Mutating an antibody Fv against a HicB-like antitoxin domain

The target is a HicB-like antitoxin of toxin-antitoxin system domain-containing protein.

Target sequence: MEKFTLTATIWEEEGVYVSKCPELNVASCGDTPEEALSNLKEAVELYLDNAIALGLIGDVKMALTPTHKFTSMIEVTA

Starting Fv, numbered sequentially along each chain: VH: QVQLQESGPGLVKPSETLSLTCTVSGYSRIGGHFWGWIRQPPGKGLEWIGSILLRAFTNYNPSLKTRVTISVDTSKNQFSLKLSSVTAADTAVYYCARIKLFKDEETGRISYAFDIWGQGTMVTVSS VL: QSALTQPPSASGSPGQSVTISCTGTSSDVGGKFYVSWYQQHPGKAPKLMIYEVSKRPSGVPDRFSGSKSGNTASLTVSGLQAEDEADYYCSSDLGNSAFVFGGGTKLTVL

The two are predicted to dock like this:
């Protein structure tokens, strides 16, 4: 079983927590950040399995390629 | 009980933009669910157009994505479809639908399915 | 971009069982190939009959059942009734809120 490290971002929108994996454009949601993260993980695993089963593997190859990944918060004025 | 109702012009001229709105009524709020648009040309099968989750996420059928925009208006509990540069091939019944996340409490497994559909609206592209 | 293949038609007599297949284009033993099934009567919107391969929403009779083997999902309608005459579509939920539909199967009740 091969493991991949992907990015999850979570924020609150309209009273729910939204989660997103930007590398694959997969999203989910939940009532808590933890639930939104757990649902996102399940959605990403489902997507990868389905992409293989439906012959869509080309869509995911680049996203799973290891690269240097950094995330940060920035403060801006407008 | 949740109800979805499509609305918009039934006739659109070639090269123009098809614009539809889905109004969600009953207990369901736009937030907390994915929503989708599906179409069906006369006598043919179902084709997924795209899906939306609030402002955070959209995903579109690759064959349509250069012409499709799906958006949400939470204040009106509505989501909408715009399909630009239409041709006769875009003639179809257009459905809006709720995409429900089904979670197995024991395994944590999830799946998505269209659990509630609008009644559909016919859009004809003709001069 | 459709990757799901269904037979164009199926038929059975009242009381019999009919099975409709839905096959993905890539075979992969052990994949999470989750399928939903929709029934559509003429002039009506589709109705969800089966989700996650084999689960029924509330209100769907237990004579509708689903199964999967490899990359082929199956819908079985037992105790066939006249009202079961409809088009049936499979769909795969890809996990990214993207869907593919099969081409549909017209079920005729003889």
């Amino acid at each position: 079983m091969e493991k991949f490290t992907l990015t999850a971002t979570i924020w609150e929108e309209e009273g729910v927590y939204v989660s997103k994996c930007p590398e694959l454009n997969v999203a989910s949601c939940g009532d808590t950040p933890e639930e939104a993260l757990s649902n996102l993980k399940e959605a990403v695993e489902l997507y990868l399995d389905n992409a293989i089963a439906l012959g869509l593997i080309g869509d995911v190859k680049m996203a799973l390629t290891p690269t240097h990944k950094f995330t940060s918060m920035i403060e801006v004025t407008a | 009980q949740v109800q979805l109702q499509e609305s918009g012009p039934g006739l659109v001229k070639p090269s123009e933009t098809l614009s539809l709105t889905c109004t969600v009524s009953g207990y369901s709020r736009i937030g907390g669910h994915f929503w989708g648009w599906i179409r069906q040309p006369p006598g043919k099968g179902l084709e997924w157009i795209g899906s939306i989750l609030l402002r955070a996420f959209t995903n579109y059928n690759p064959s349509l994505k250069t012409r499709v925009t799906i958006s949400v208006d939470t204040s009106k509990n509505q989501f909408s479809l715009k399909l630009s540069s239409v041709t006769a091939a875009d003639t179809a019944v257009y459905y809006c639908a709720r995409i429900k996340l089904f979670k197995d409490e024991e395994t944590g497994r999830i799946s998505y399915a269209f659990d509630i559909w609008g009644q559909g609206t016919m859009v004809t592209v003709s001069s | 971009q459709s990757a799901l293949t269904q037979p164009p038609s199926a038929s059975g007599s009242p009381g019999q069982s009919v099975t409709i297949s839905c096959t993905g284009t890539s075979s992969d033993v052990g994949g999470k190939f989750y399928v939903s099934w929709y029934q559509q009567h003429p002039g009506k919107a589709p109705k969800l009959m089966i989700y996650e391969v084999s689960k029924r929403p509330s209100g769907v009779p237990d004579r509708f059942s689903g199964s999967k083997s490899g990359n082929t999902a199956s819908l079985t309608v037992s105790g066939l009734q006249a009202e079961d005459e409809a088009d049936y579509y499979c769909s795969s939920d890809l996990g990214n809120s993207a869907f593919v539909f099969g081409g549909g199967t017209k079920l005729t009740v003889l």

All structures and binding effects described here are computed, and none has been measured.

Round 1 changes VH asparagine 59 to isoleucine, VH leucine 101 to asparagine, VL phenylalanine 33 to leucine and VL aspartate 93 to asparagine. Predicted binding is improved, and this design becomes the parent for further mutations. In CDR-L1, VL Leu33 rests against target Ala53, a natural nonpolar pairing, where the phenylalanine only grazed target Asn50. VL Asn93 keeps a backbone hydrogen bond to target Asn50, while VH positions 59 and 101 remain marginal. Nearby in CDR-H2, VH Ala56 switches its backbone hydrogen bond from target Lys20 to Glu13. The mutations arrive together, so none can take the credit alone.

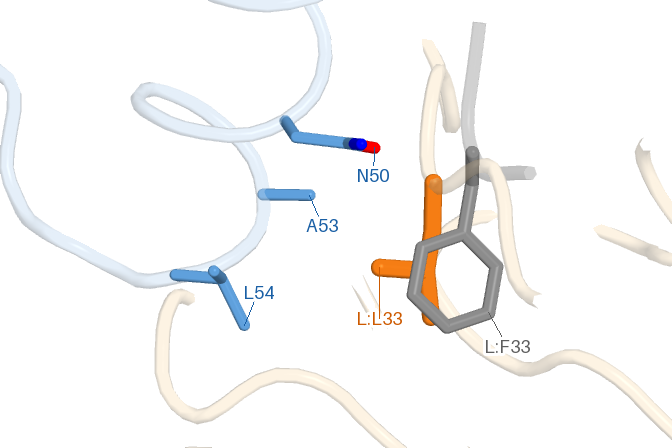
VL phenylalanine 33 to leucine beside target Asn50, Ala53 and Leu54, with the old side chain gray, the new one orange and target residues blue. The close-ups each come from a single predicted structure, whose polar contacts are dashed; only those that persist from model to model count as bonds in the text.

Round 2 changes VH aspartate 104 to asparagine. Predicted binding is essentially unchanged, so the parent stays. Neither residue makes a lasting contact from this CDR-H3 position, which probably explains why the charge matters little.

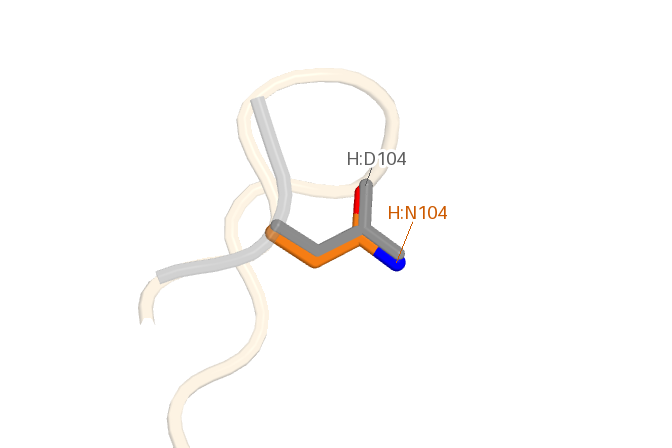
VH aspartate 104 to asparagine, with no target residue near enough to draw.

Round 3 changes VH isoleucine 110 to asparagine and VL glycine 95 to leucine. The variant is a poorer predicted binder and is dropped. In CDR-H3, VH Ile110 lay against Glu42 and Ala43 of a target helix; asparagine hydrogen bonds to target Asn39 and Glu42 but leaves Ala43. In CDR-L3, VL Leu95 meets target Tyr47, which the glycine only brushed. Elsewhere, VH Phe34 and Leu53 lose contact with target Ala27 and Val18, respectively. The new hydrogen bonds may not repay the lost nonpolar contact, or the leucine may crowd the interface.

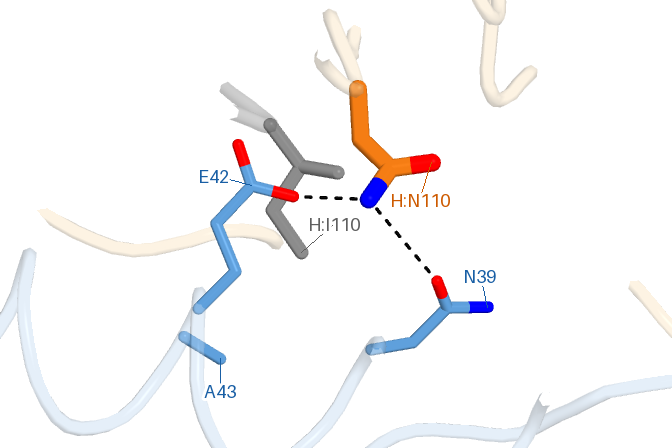
VH isoleucine 110 to asparagine beside target Asn39, Glu42 and Ala43.

Round 4 changes VL serine 26 to threonine. Predicted binding stays about level, and the mutation is not kept. The serine sat loosely near the end of a target helix. Threonine lies against target Ala53 and hydrogen bonds to the backbone of Ile52, Ala53 and Gly55. The fuller set of contacts brings no clear benefit, a reminder that contacts alone do not settle an outcome.

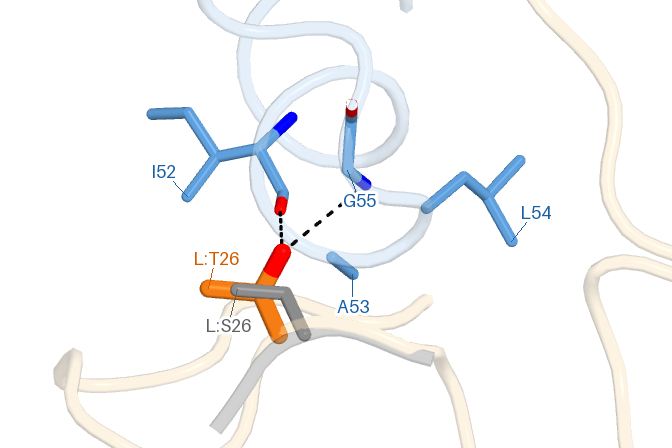
VL serine 26 to threonine beside target Ile52, Ala53, Leu54 and Gly55.

Round 5 changes VH leucine 53 to proline. By the model, the variant is far less likely to bind, and it is discarded. From CDR-H2, the leucine covered Val18 and Cys29 on the target's strands; with proline, the Fv cannot be placed reliably. Proline has less reach and constrains the backbone, so it may both uncover this nonpolar patch and distort the loop.

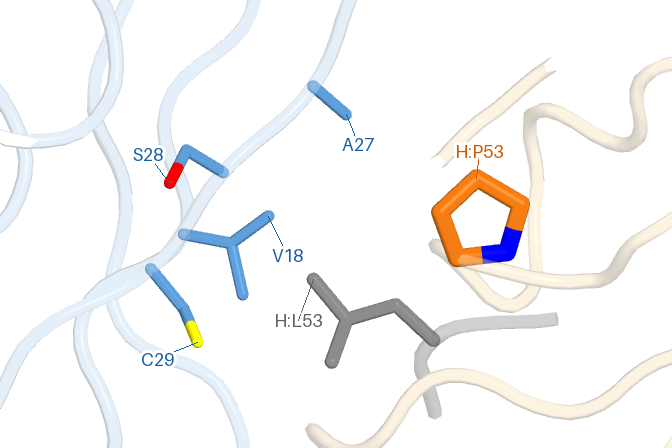
VH leucine 53 to proline near target Val18, Ala27, Ser28 and Cys29.

Round 6 changes VH phenylalanine 57 to tryptophan. Predicted binding is reduced, and phenylalanine stays. Its ring lay across target Lys20, Asn25 and Ala27. Tryptophan keeps Lys20 and Ala27 and hydrogen bonds to Asn25 instead of resting on it. The contacts do not explain the loss, though the larger ring may fit less comfortably.

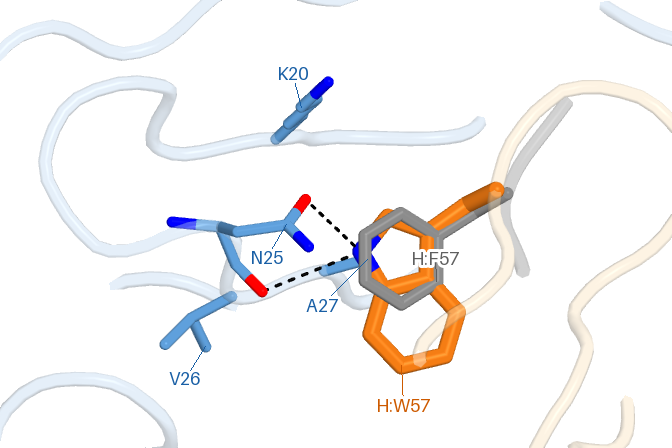
VH phenylalanine 57 to tryptophan beside target Lys20, Asn25, Val26 and Ala27.

Round 7 changes VH leucine 54 to aspartate, VH phenylalanine 57 to leucine, VH tyrosine 112 to lysine and VL tyrosine 34 to alanine. Predicted binding is sharply reduced, and none is kept. VH Leu54 leaned on target Glu13, and aspartate puts a negative charge beside that carboxylate. VH Leu57 no longer reaches target Lys20. VH Lys112 gives up the tyrosine's hydrogen bond to target Ser28 and its snug fit against Ala43 and Leu46. VL Ala34 loses target Leu46 and Asp49. The Fv shifts, and the backbone hydrogen bonds from VH Arg55 and Ala56 to target Glu13 break. Repulsion and lost aromatic surface are both plausible causes.

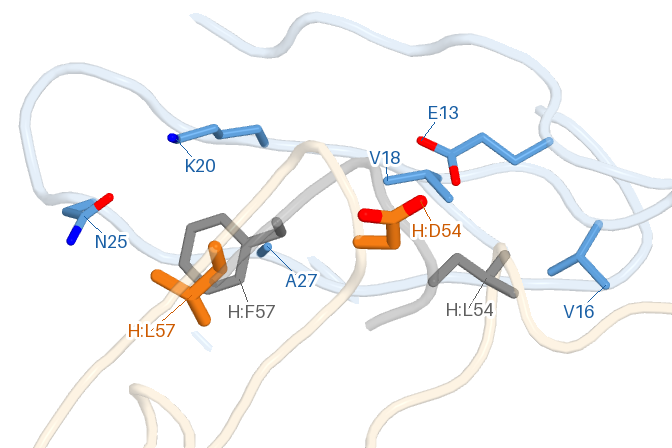
VH phenylalanine 57 to leucine and VH leucine 54 to aspartate, with target Glu13, Val16, Val18, Lys20, Asn25 and Ala27.

Round 8 changes VH aspartate 104 to asparagine and VL phenylalanine 99 to tryptophan. The variant is neither a better nor a poorer predicted binder, so the parent stands. Neither position holds a steady contact with the target before or after, which is probably why both mutations are tolerated.

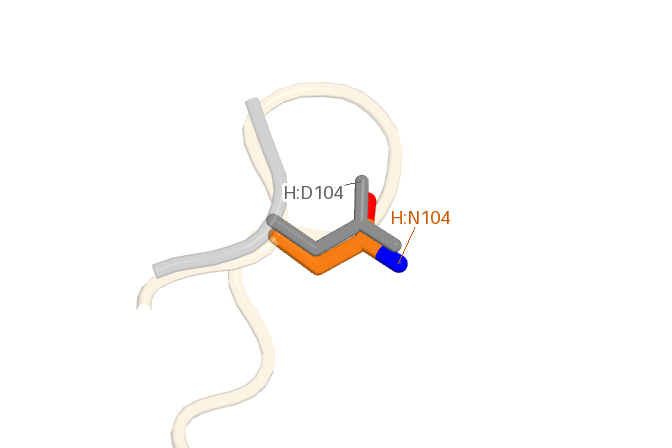
VH aspartate 104 to asparagine, with no target residue in drawing range.

Round 9 changes VH leucine 53 to threonine and VL leucine 33 to arginine. The result is a much poorer predicted binder and is set aside. The model finds no dependable arrangement for the complex. Both leucines had nonpolar partners, target Val18 and Cys29 for the VH residue and target Ala53 for the VL one. A short polar side chain and a long charged one seem ill suited to those surfaces, but their effects cannot be separated.

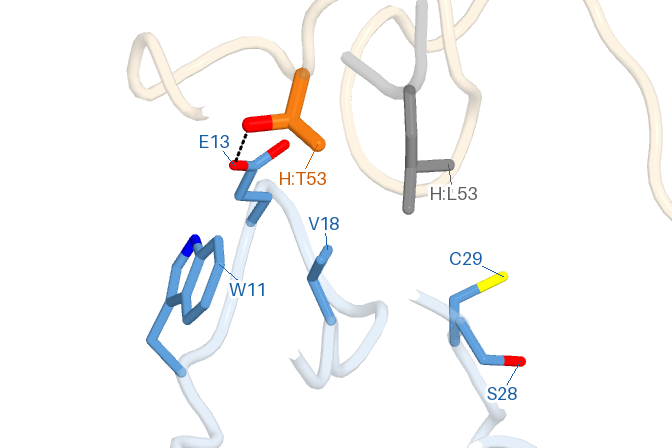
VH leucine 53 to threonine near target Trp11, Glu13, Val18, Ser28 and Cys29.

Round 10 changes VL glycine 95 to aspartate and VL asparagine 96 to aspartate. Predicted binding is greatly reduced, and the parent is retained. VL Asp96 gains a hydrogen bond to target Ser28, where the asparagine only skimmed Val26. VL Asp95, like the glycine, lightly meets target Val26, Ala43, Leu46 and Tyr47. Carboxylates are costly to strip of water, and this largely nonpolar surface probably offers too little in return.

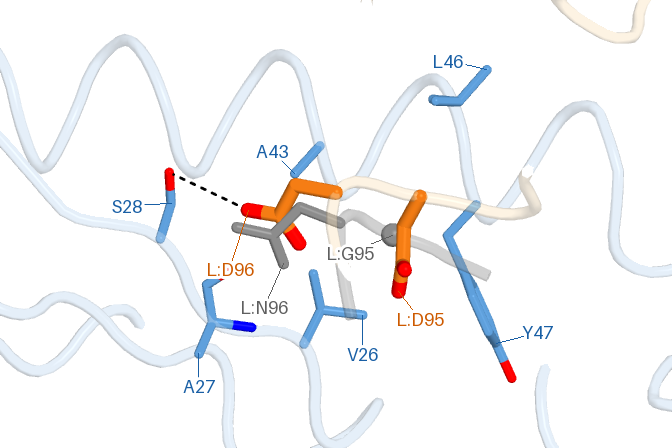
VL glycine 95 and asparagine 96, each to aspartate, near target Val26, Ala27, Ser28, Ala43, Leu46 and Tyr47.

Round 11 changes VH leucine 53 to valine. The model rates it less likely to bind, so leucine remains. Valine only just reaches target Val18 and loses Cys29. Since valine is also nonpolar, leucine's length seems to matter here, which fits the proline and threonine variants too.

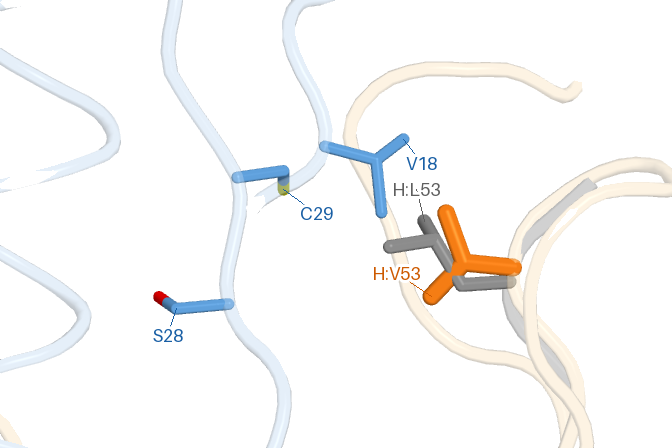
VH leucine 53 to valine beside target Val18, Ser28 and Cys29.

Round 12 changes VL leucine 33 to lysine and VL asparagine 96 to glycine. Predicted binding is severely reduced, and the pair is not carried forward. Lysine replaces the nonpolar partner of target Ala53 with a charged one, while glycine removes a side chain that only brushed target Val26. No trustworthy complex emerges, so there are no new contacts to read.

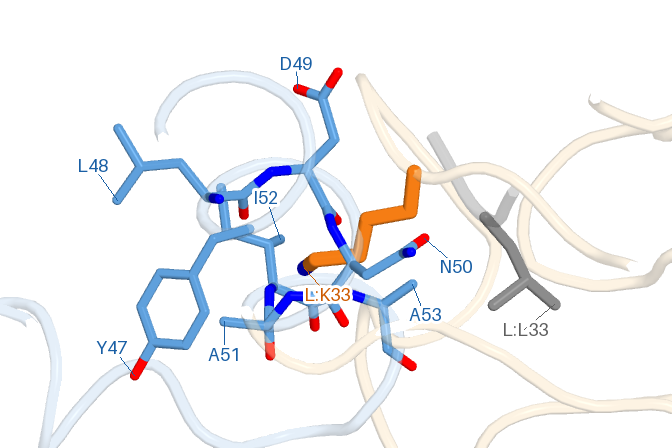
VL leucine 33 to lysine, overlaid on the parent's pose, near target Asp49, Asn50, Ile52 and Ala53.

Round 13 changes VH serine 111 to tyrosine and VL serine 26 to threonine. This is a better predicted binder and becomes the parent. In CDR-H3, the serine hardly reached target Leu46, whereas the tyrosine ring settles against that nonpolar side chain. VL Thr26 again meets target Ala53 and hydrogen bonds to the Ile52 backbone, and VL Thr25 gains a backbone hydrogen bond with Ala53. The threonine alone made little difference in round 4, so the tyrosine is the likelier source of the gain, though the two may cooperate.

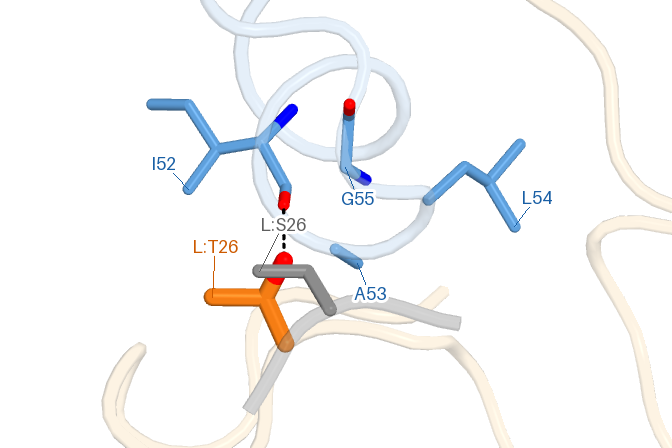
VL serine 26 to threonine next to target Ile52, Ala53, Leu54 and Gly55.

Round 14 changes VH glycine 32 to arginine, leucine 54 to isoleucine, asparagine 101 to tyrosine and isoleucine 110 to valine, all in the same chain. By the model, the variant is much less likely to bind, and it is abandoned. VH Arg32 reaches target Val16, which VH Ile54 no longer touches. VH Tyr101 hydrogen bonds to target Asn39, and VH Val110 keeps target Asn39 and Glu42 while adding Ala43. However, VH Leu53 loses target Cys29, and target Glu13 loses its salt bridge with VH Arg55 and its hydrogen bond with the VH Ala56 backbone. This loosening of CDR-H2 may outweigh the gains, though no single mutation can be blamed.

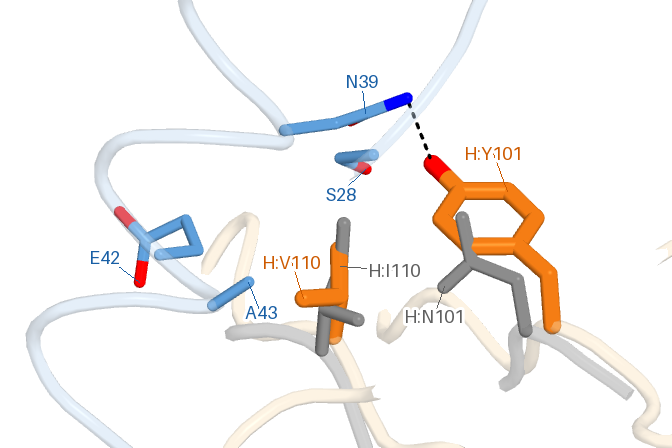
VH isoleucine 110 to valine and VH asparagine 101 to tyrosine beside target Ser28, Asn39, Glu42 and Ala43.

Round 15 changes VL asparagine 96 to glycine. Predicted binding is improved, making this the new parent. The asparagine had been hydrogen bonding to the backbone of target Ala27, and glycine has no steady contact. Its neighbors benefit, however: VL Asn93 now lies against target Leu46, and VL Leu94 against target Leu54. A smaller, more flexible residue may let CDR-L3 seat better on the helix. This also points to VL Lys33 as the trouble in round 12, although the parent differed then.

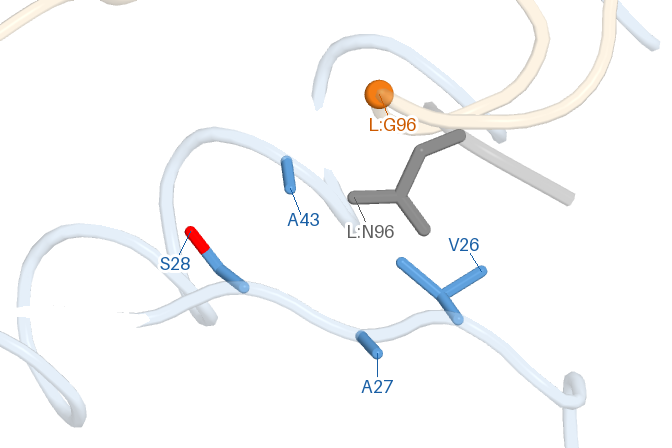
VL asparagine 96 to glycine near target Val26, Ala27, Ser28 and Ala43.

Round 16 changes VL leucine 33 to glutamine and VL glycine 95 to valine. The variant is a far poorer predicted binder and is not adopted. Its position on the target is too uncertain to interpret. Glutamine brings a polar group to the site facing target Ala53, and valine adds bulk where glycine sat close to target Val26, Ala27, Ala43 and Tyr47. Either could be responsible.

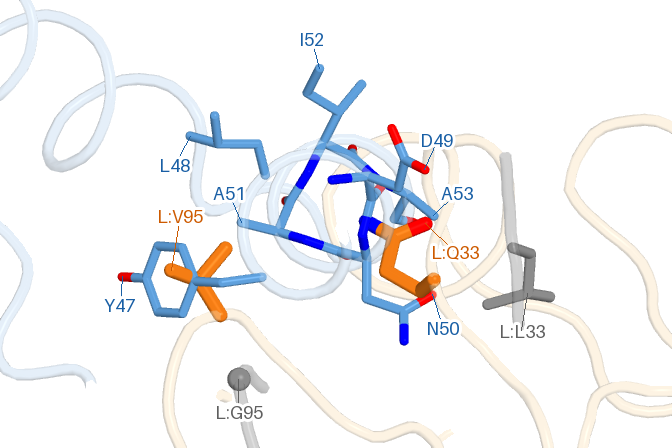
VL glycine 95 to valine and VL leucine 33 to glutamine, overlaid on the parent's pose, with target Tyr47, Asp49, Asn50 and Ala53 among the residues drawn.

The best design is the parent from round 15, a far better predicted binder than the start, with a confidently modelled interface. It carries the mutations to VH Ile59, Asn101 and Tyr111 and to VL Thr26, Leu33, Asn93 and Gly96.

Final sequence: VH: QVQLQESGPGLVKPSETLSLTCTVSGYSRIGGHFWGWIRQPPGKGLEWIGSILLRAFTIYNPSLKTRVTISVDTSKNQFSLKLSSVTAADTAVYYCARIKNFKDEETGRIYYAFDIWGQGTMVTVSS VL: QSALTQPPSASGSPGQSVTISCTGTTSDVGGKLYVSWYQQHPGKAPKLMIYEVSKRPSGVPDRFSGSKSGNTASLTVSGLQAEDEADYYCSSNLGGSAFVFGGGTKLTVL

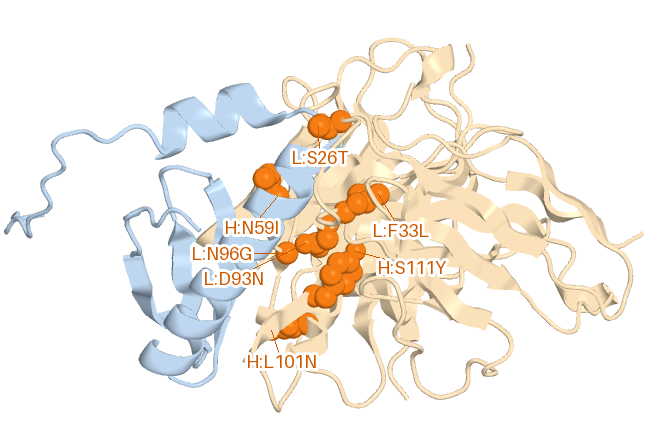
The whole final complex, with the target pale blue, the Fv pale orange and side chains that differ from the start as orange spheres.

On the target's strands, the predictions favor a close, mostly nonpolar fit from CDR-H2. That means leucine at VH 53 to reach target Val18 and Cys29, and phenylalanine rather than tryptophan at VH 57 over target Lys20, Asn25 and Ala27. Target Glu13 is held by VH Leu54, the positive charge of VH Arg55 and the loop's backbone, and variants that loosen this hold fare poorly.

Along the target's helices, the predictions favor nonpolar and aromatic cover: VH Ile110 at target Glu42 and Ala43, VH Tyr111 and VL Tyr34 at target Leu46, VL Leu33 at target Ala53, and VL Leu94 among target Tyr47, Leu54 and Leu56. Polar contacts accompany these, including VH Tyr112 with target Ser28 and the VL Asn93 backbone with target Asn50. Glycine is favored at VL 95 and 96.

The predictions argue against shortening VH Leu53 and, on evidence from combined mutations, against an acid beside target Glu13, polar or charged residues at VL 33, and bulk or negative charge at the tip of CDR-L3. Extra hydrogen bonds are no guarantee of better predicted binding, especially when nonpolar contact is lost along the way.